Side-chain replacements in a nanobody designed against a DUF2442 protein

The target is a DUF2442 domain-containing protein from Alphaproteobacteria, possibly a single domain of it: MIDVVKVLWVQPAGARRLRVRFSNGREGICDLSEMIGRDTPMLAPLADPGFFARAFVQMGTIAWPNGFDIDAIALHDEMLDAGRLEPALGGT

The starting binder is a nanobody (VHH), numbered sequentially along the chain: QVQLVESGGGLVQPGGSLRLSCAASGSIISEKAMGWYRQAPGKQRELVAHIAVNGRTRYADSVKGRFTISRDNAKNTVYLQMNSLKPEDTAVYYCNEREVIRRGRIIAYAESEDSWGQGTQVTVSS

Computed backbone of the complex, before any changes:
């Protein structure tokens, strides 16, 4: 059935990569290079590694100080389909 | 130009209720993701409620279960029903369009910088 997936935790894992833990216990590294590398002016600040590293959790999503955020469900599904998520350790 | 006008704020006692309205012109809100934000003195503006084009809603943990975002497409208006208000809900409340960015399967949102209105003050005090 439908699980409402939320981001619980985010940590920088490179200039355009984040380690992400979801509410269903899955964890992995997402690579946002393709998204950031497109010519979208609203994404331009994320090309700066210092600003990119200031990602934080807001409303169960990954957010940045300029108000940009990423939908957690869509991110989770993309990472799952790409084989980038590990099962939860120990029991979920 | 998009214009967003917030109204419905006021002074209420703890436990009270208010319904905020956000009237839009120059944009069709049924085609947009929308958000309610608040800014308390000395704090950064924070997103408290979001409604996607498909009607799916999200809330900050601090307001979940107490606030409800909705919209009336016929009136081109977004609402925030606020129940069980607490002193920490005191802030100026703003609505804004949430610009949608799609890249592959990733969906992202950004604030529309040119559509902020004056906001509406909510004060929760005994």
């Amino acid at each position: 059935m439908i699980d409402v997936v939320k981001v619980l935790w985010v940590q920088p894992a490179g200039a355009r990569r984040l380690r992400v833990r979801f509410s269903n216990g899955r964890e992995g590294i997402c690579d946002l290079s393709e998204m950031i590398g497109r010519d979208t002016p609203m994404l331009a600040p994320l090309a700066d590694p210092g600003f990119f590293a200031r990602a934080f959790v807001q409303m169960g999503t990954i957010a940045w100080p300029n108000g940009f955020d990423i939908d957690a469900i869509a991110l989770h599904d993309e990472m799952l389909d790409a084989g980038r998520l590990e099962p939860a350790l120990g029991g979920t | 130009q998009v214009q967003l006008v917030e109204s419905g704020g006021g002074l209420v006692q703890p436990g009270g209720s208010l319904r905020l309205s956000c009237a839009a012109s120059g944009s069709i809100i049924s085609e947009k993701a929308m958000g309610w934000y608040r800014q308390a003195p000395g704090k950064q503006r924070e997103l408290v409620a979001h409604i996607a084009v498909n009607g799916r809603t999200r809330y900050a943990d601090s307001v979940k279960g107490r606030f409800t975002i909705s919209r009336d497409n016929a009136k081109n208006t977004v609402y925030l029903q606020m129940n069980s208000l607490k002193p920490e809900d005191t802030a100026v409340y703003y609505c804004n369009e949430r610009e949608v960015i799609r890249r592959g399967r990733i969906i992202a949102y950004a604030e529309s910088e040119d559509s902020w209105g004056q906001g509406t003050q909510v004060t929760v005090s005994s």

All structures here are computer models, and every effect on binding is predicted from them rather than measured.

Carrying Y109L + E111K in CDR3, the first design is predicted to bind far less well than the starting sequence, which is the initial incumbent. Originally, Y109 forms a backbone hydrogen bond with target D69, and E111 rests against target G67. The variant has no reliable pose, so the loss of an aromatic ring cannot be separated from the reversal of a charge.

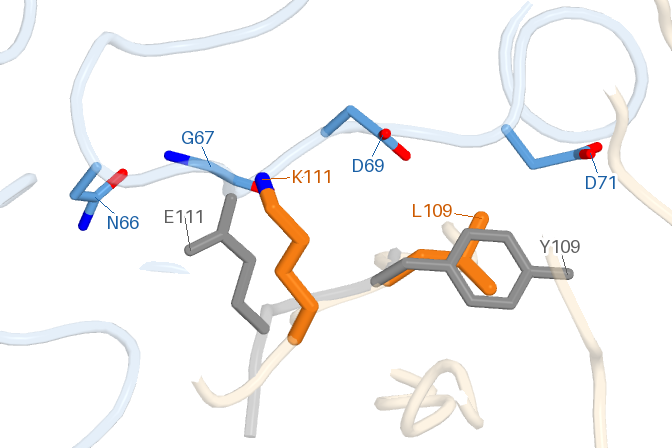
Y109L + E111K near target N66, G67, D69 and D71, with old side chains in gray, new ones in orange and target residues in blue. Each close-up shows one of several predicted models, with close polar atoms joined by dashes; a bond that most other predictions lack is treated as absent in the text.

If I106F + A110L were made in CDR3, binding would probably be compromised. F106 keeps the isoleucine's contacts with target L75 and E78 and adds L32 and M35, while L110 extends beyond target M42 to G67 and F68. The larger hydrophobic side chains touch more of the target, so the contacts alone do not explain the decline.

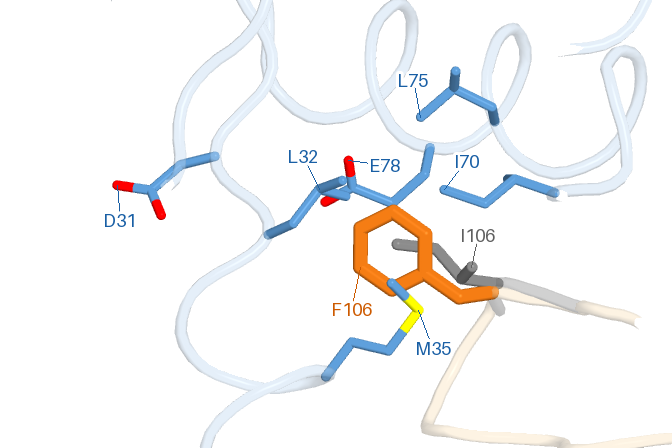
I106F with target L32, M35, L75 and E78.

In the next design, R56D + E111Y renders the modelled binder much less sticky toward the target. In CDR2, R56 lies against target I73, a contact that the short, charged aspartate does not sustain. Y111 reaches past target G67 to M42 and N66, hydrogen bonding to the N66 backbone. Losing the I73 contact may outweigh these additions, although the tyrosine could carry a cost of its own.

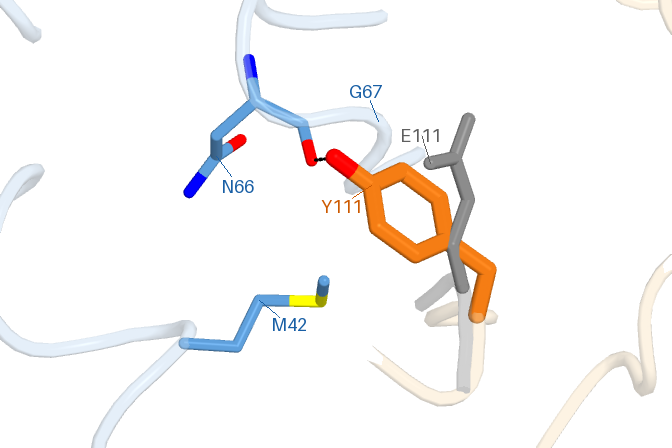
E111Y with target M42, N66 and G67.

What I101L + A110G produces is much weaker predicted binding. In the incumbent, I101 sits against target T40, L43 and F68, and A110 against target M42. No dependable pose emerges for the variant. Leucine moves the side-chain branch and glycine adds backbone flexibility, either of which could unsettle CDR3.

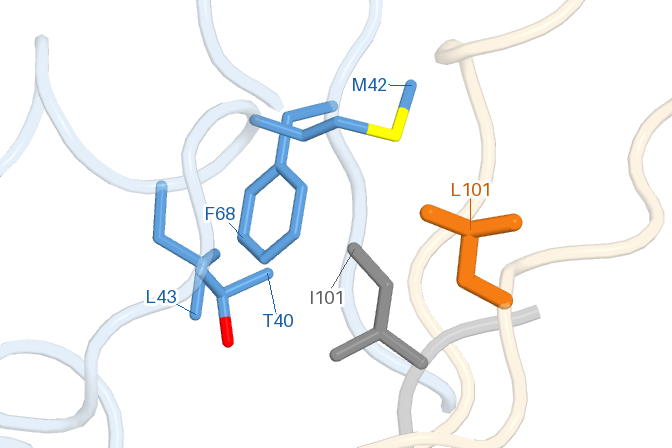
I101L laid onto the incumbent's pose, with target T40, M42, L43 and F68.

With Y59R + Y109R, the binder is expected to be severely impaired relative to the incumbent. The binder's Y59, in CDR2, only grazes target M59, whereas Y109 pairs its backbone with target D69. Arginine might seem suited to that acidic neighbor, yet the model cannot place the variant with confidence, and neither replacement can be singled out.

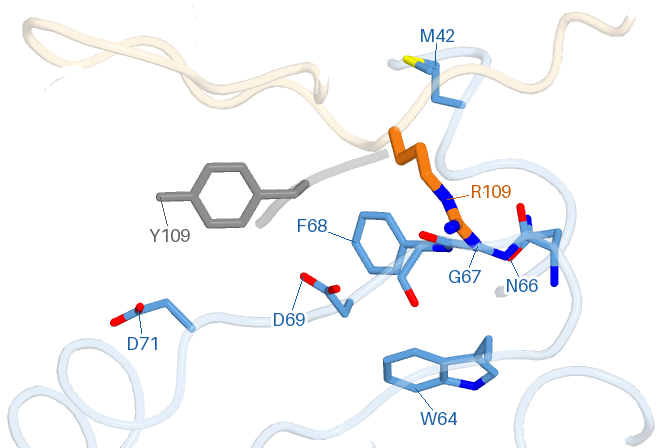
Y109R laid onto the incumbent's pose, with target F68, D69 and D71.

Were Y59V + I107M introduced, binding would likely suffer. V59 brushes target M59 as lightly as the tyrosine does. M107, like the isoleucine, forms a backbone hydrogen bond with target D71 and lies against D71 and A74. The unchanged contacts give no explanation, though trading a beta-branched residue for flexible methionine could make the extended backbone less stable.

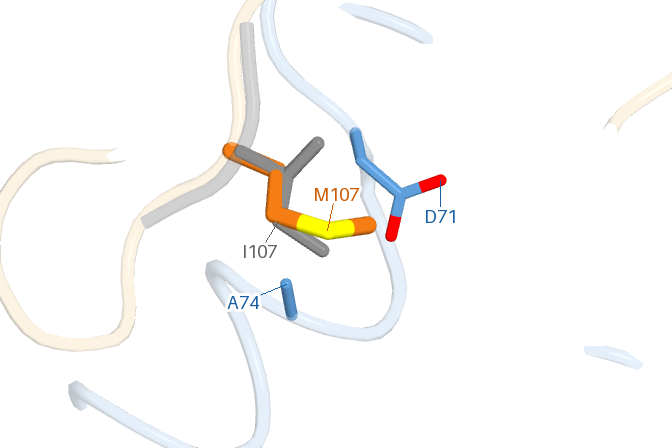
I107M with target D71 and A74.

Y59F + R103E leaves the modelled binder about as sticky as before, and the incumbent is retained. F59 remains marginal to the interface. In CDR3, R103 touches target M35 and R38 and hydrogen bonds to T40, but places its positive charge near that of R38. E103 forms a salt bridge with R38, yet loses the T40 bond and approaches the negative target E34. With both charges on this stretch of the target, one repulsion seems to be exchanged for another.

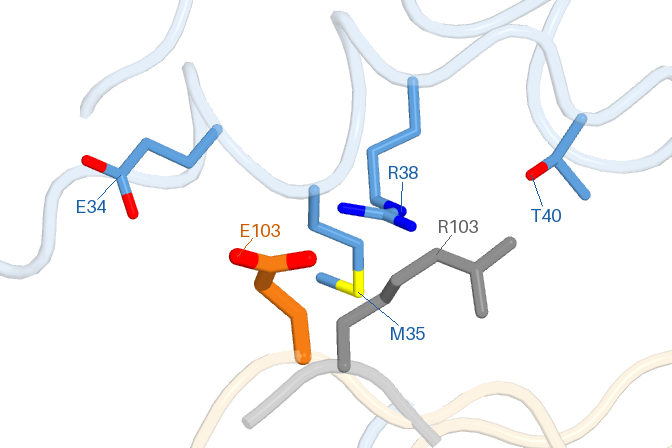
R103E with target E34, M35, R38 and T40.

The predicted result of R58G + Y59F is much weaker binding. R58, in CDR2, makes only glancing contact with target M59 and T61, and glycine retains just a trace of the former. Since Y59F also appears in the preceding, neutral design, R58G is the likelier cause. Such light contacts hardly account for so large a loss; glycine may instead loosen the binder's own strand.

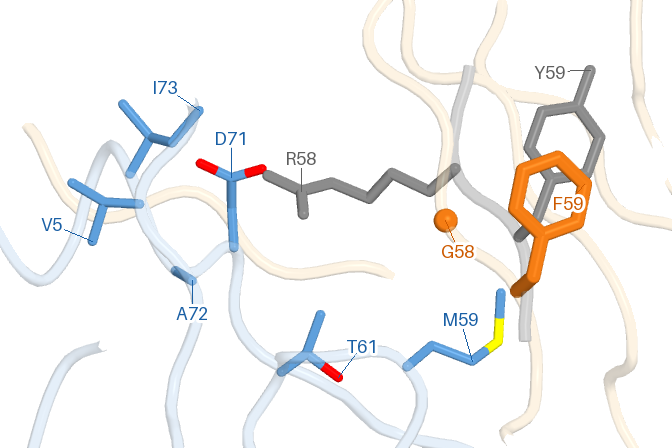
R58G + Y59F with target M59, T61 and I73.

Bearing Y59D + Y109F, the binder is predicted to fall far below the incumbent. The variant yields no trustworthy pose in which to look for the backbone bond between position 109 and target D69. Phenylalanine lacks only the tyrosine hydroxyl, but aspartate simultaneously puts a charge in place of the ring beside target M59, so the hydroxyl's importance remains unresolved.

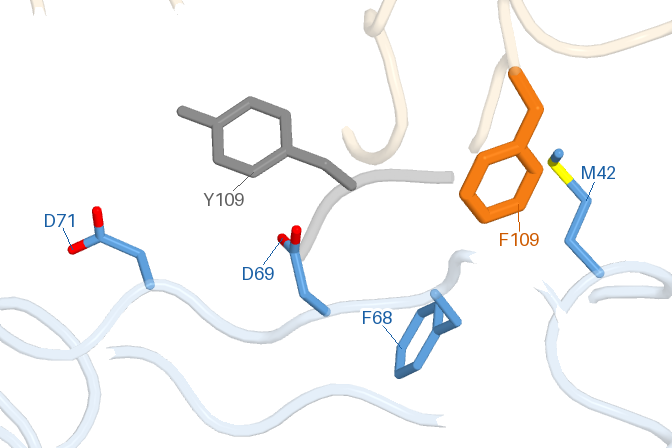
Y109F laid onto the incumbent's pose, with target M42, F68, D69 and D71.

If R103Y + A108I were made, binding would probably be improved, and this design becomes the incumbent. Y103 keeps contact with target M35 and R38, and rests on and hydrogen bonds to E34. A neutral ring plausibly suits this mixed-charge surface because it repels neither side. I108 extends the alanine's contacts with target F68 and I70 to M35 and L43, apparently filling a hydrophobic hollow.

Neighboring residues also adjust. The binder's I101 gains target M35 but leaves F68, and I106 gains target L32 and M35, while I107 loses target A74 and A110 loses target M42. The improvement belongs to the pair, as neither replacement is tested alone.

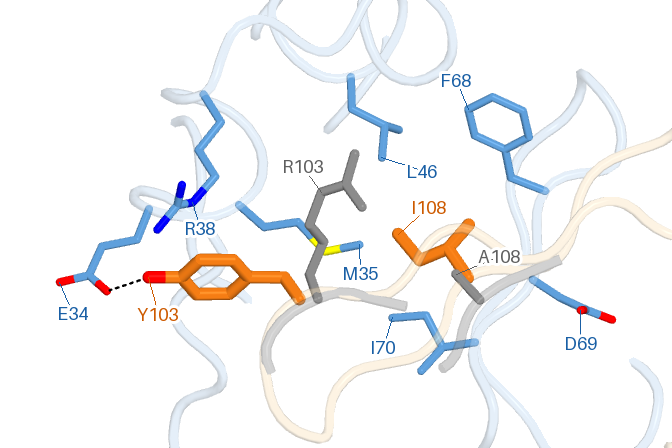
R103Y + A108I with target E34, M35, R38, F68 and I70.

On this new background, I107Q + I108T makes the binder far less sticky in the model. Q107 preserves the backbone bond to target D71, but the smaller, more polar T108 loses target M35 and L43, keeping F68 and I70. Elsewhere, the binder's R58 loses a salt bridge to target D69 that it makes in the incumbent, and R98 loses a hydrogen bond to the target G67 backbone. Poorer filling of the hollow may contribute to this wider disturbance.

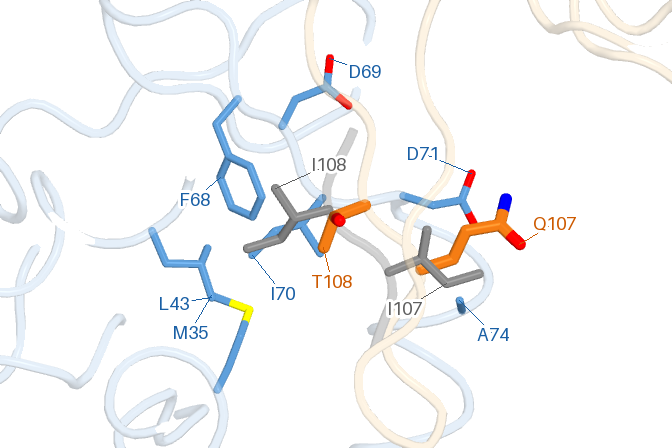
I107Q + I108T with target M35, L43, F68, I70 and D71.

R56F + I107Y produces far weaker computed binding. Although hydrophobic, F56 does not hold the arginine's contact with target I73. Y107 keeps the backbone bond to target D71 and reaches A74, but the binder's Y109 loses a hydrogen bond it now makes to D71, and I106 shifts from target L32 to L75. Either the missing CDR2 contact or the adjustment of CDR3 could be responsible.

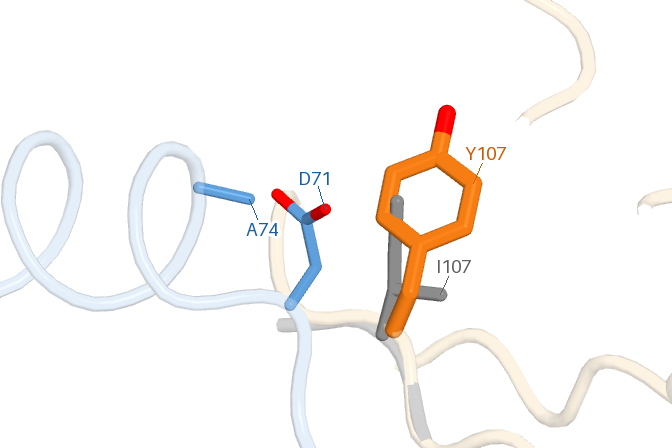
I107Y with target D71 and A74.

Carrying R58K + I106T, the binder is expected to be greatly impaired. K58 maintains the salt bridge with target D69 and also touches M59 and T61. T106 retains only target M35, giving up the isoleucine's contacts with L32 and E78. The reduced hydrophobic coverage at 106 is the more evident defect, although lysine is not thereby shown to be harmless.

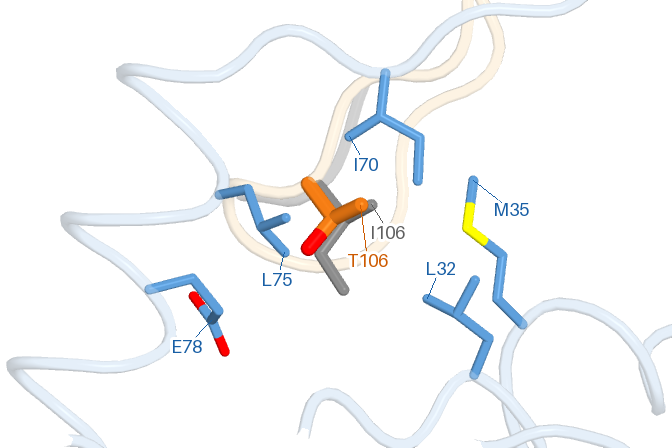
I106T with target L32, M35 and E78.

With R98G + I101W in CDR3, binding would probably be severely compromised. R98 supplies a salt bridge to target D69 and a hydrogen bond to the G67 backbone, neither of which glycine's lone hydrogen can reproduce. I101 fits against target M35, M42 and L43, where tryptophan may be too bulky. Both explanations are tentative because the variant finds no convincing pose.

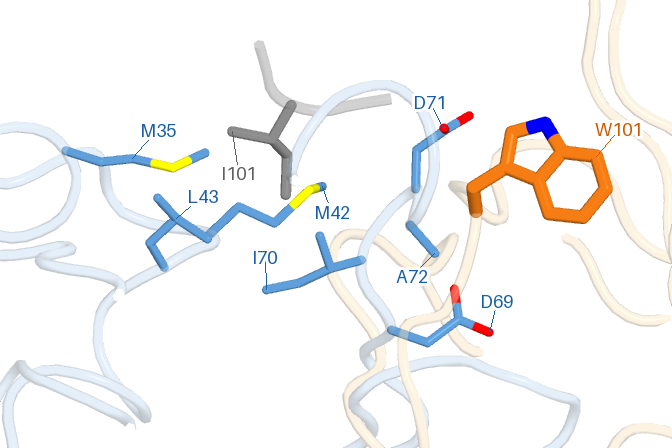
I101W laid onto the incumbent's pose, with target M35, M42 and L43.

R56Y + S112A renders the modelled binder stickier, and both replacements are carried forward in the new incumbent. Y56 keeps the contact with target I73 and adds V4, offering a broad ring to these aliphatic side chains. Position 112, in CDR3, has no persistent target contact as serine or alanine. The visible gain is thus at 56, though an indirect effect of A112 is possible. The earlier F56 makes no lasting contact, so either the hydroxyl or the accompanying replacement may matter.

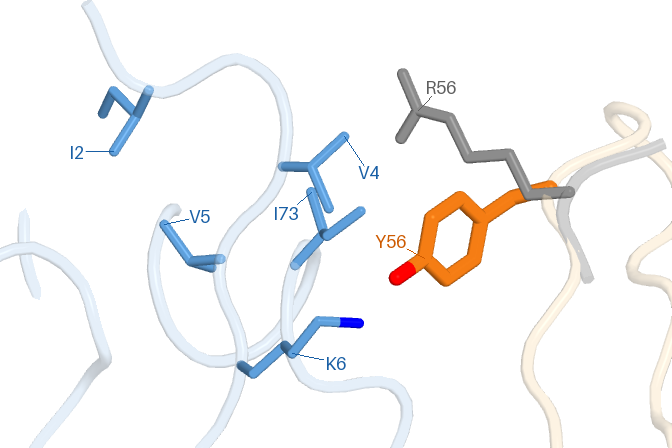
R56Y with target V4 and I73.

What I101V + I108T yields is much weaker predicted binding. Valine, one carbon shorter than isoleucine, no longer holds target M35, M42 or L43, and T108 keeps F68 but loses M35 and L43. The binder's Y103 also loses its hydrogen bond to target E34. Both designs containing T108 fare badly and lose the same hydrophobic partners, suggesting that this patch needs side chains long enough to cover it.

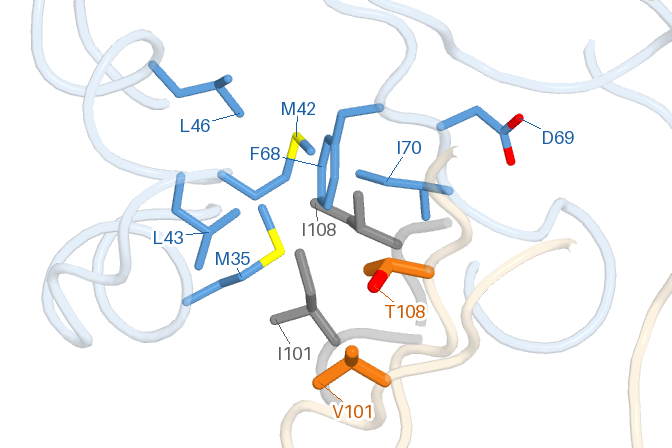
I101V + I108T with target M35, M42, L43 and F68.

Given Y59Q + Y109N, the binder is predicted to be strongly impaired. Q59 stays at the fringe of target M59. N109 preserves the backbone bond to target D69 and adds another hydrogen bond to it, but loses the tyrosine's hydrogen bond and packing with D71. The binder's I101 also slips off target M35. Backbone pairing alone seems insufficient, although the replacement at 59 may share the responsibility.

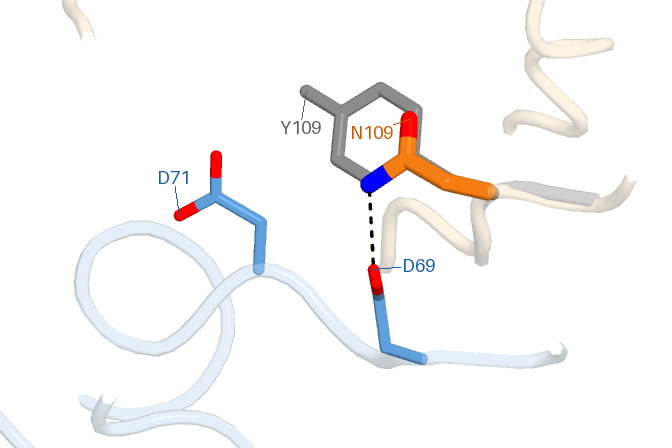
Y109N with target D69 and D71.

If I28D + I101L were made, binding would probably be weakened. Position 28, in CDR1, makes no sustained contact with the target in either form. L101 keeps target M42 and L43 but loses M35, suggesting that the position of the branch matters even at equal size. An indirect cost of the aspartate cannot be excluded.

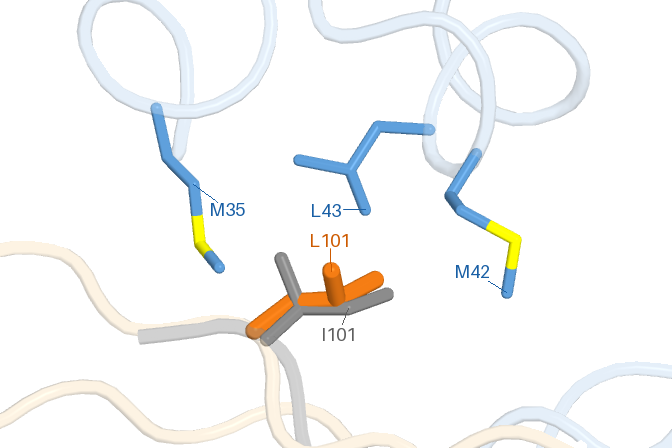
I101L with target M35, M42 and L43.

The best design overall carries R56Y + R103Y + A108I + S112A. It is predicted to bind far better than the starting nanobody, with a confidently modelled interface, and its sequence is: QVQLVESGGGLVQPGGSLRLSCAASGSIISEKAMGWYRQAPGKQRELVAHIAVNGYTRYADSVKGRFTISRDNAKNTVYLQMNSLKPEDTAVYYCNEREVIRYGRIIIYAEAEDSWGQGTQVTVSS

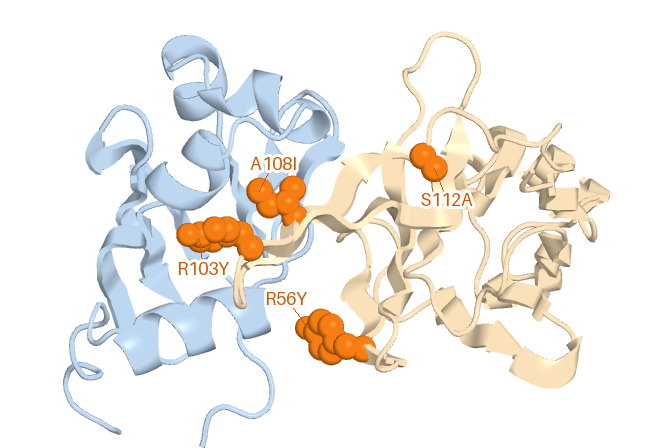
The final complex, with the target in pale blue, the binder in pale orange and side chains that differ from the start as orange spheres.

Against this target, the predictions favor a CDR3 that pairs its backbone with target D69 and D71 through positions 109 and 107, and covers the adjacent hydrophobic surface. Isoleucines at binder positions 101, 106 and 108 together engage target L32, M35, M42, L43 and F68. Isoleucine is also preferred at 107, with a small alanine at 110. Tyrosine suits 103, between target E34 and R38; 109, against target D71; and 56, over target V4 and I73. Arginines at 58 and 98 answer target D69, and the binder's R105 pairs with target D81.

The predictions disfavor shortening the isoleucines or making them polar, placing glycine at 58 or 98, and replacing Y109. Added bulk at 101, 106, 107 or 110 also accompanies poorer outcomes, and reversing the charge at 103 brings no evident benefit. Because every replacement is made in a pair, these preferences remain inferences, but they point to closely fitted hydrophobic side chains around an intact backbone pairing.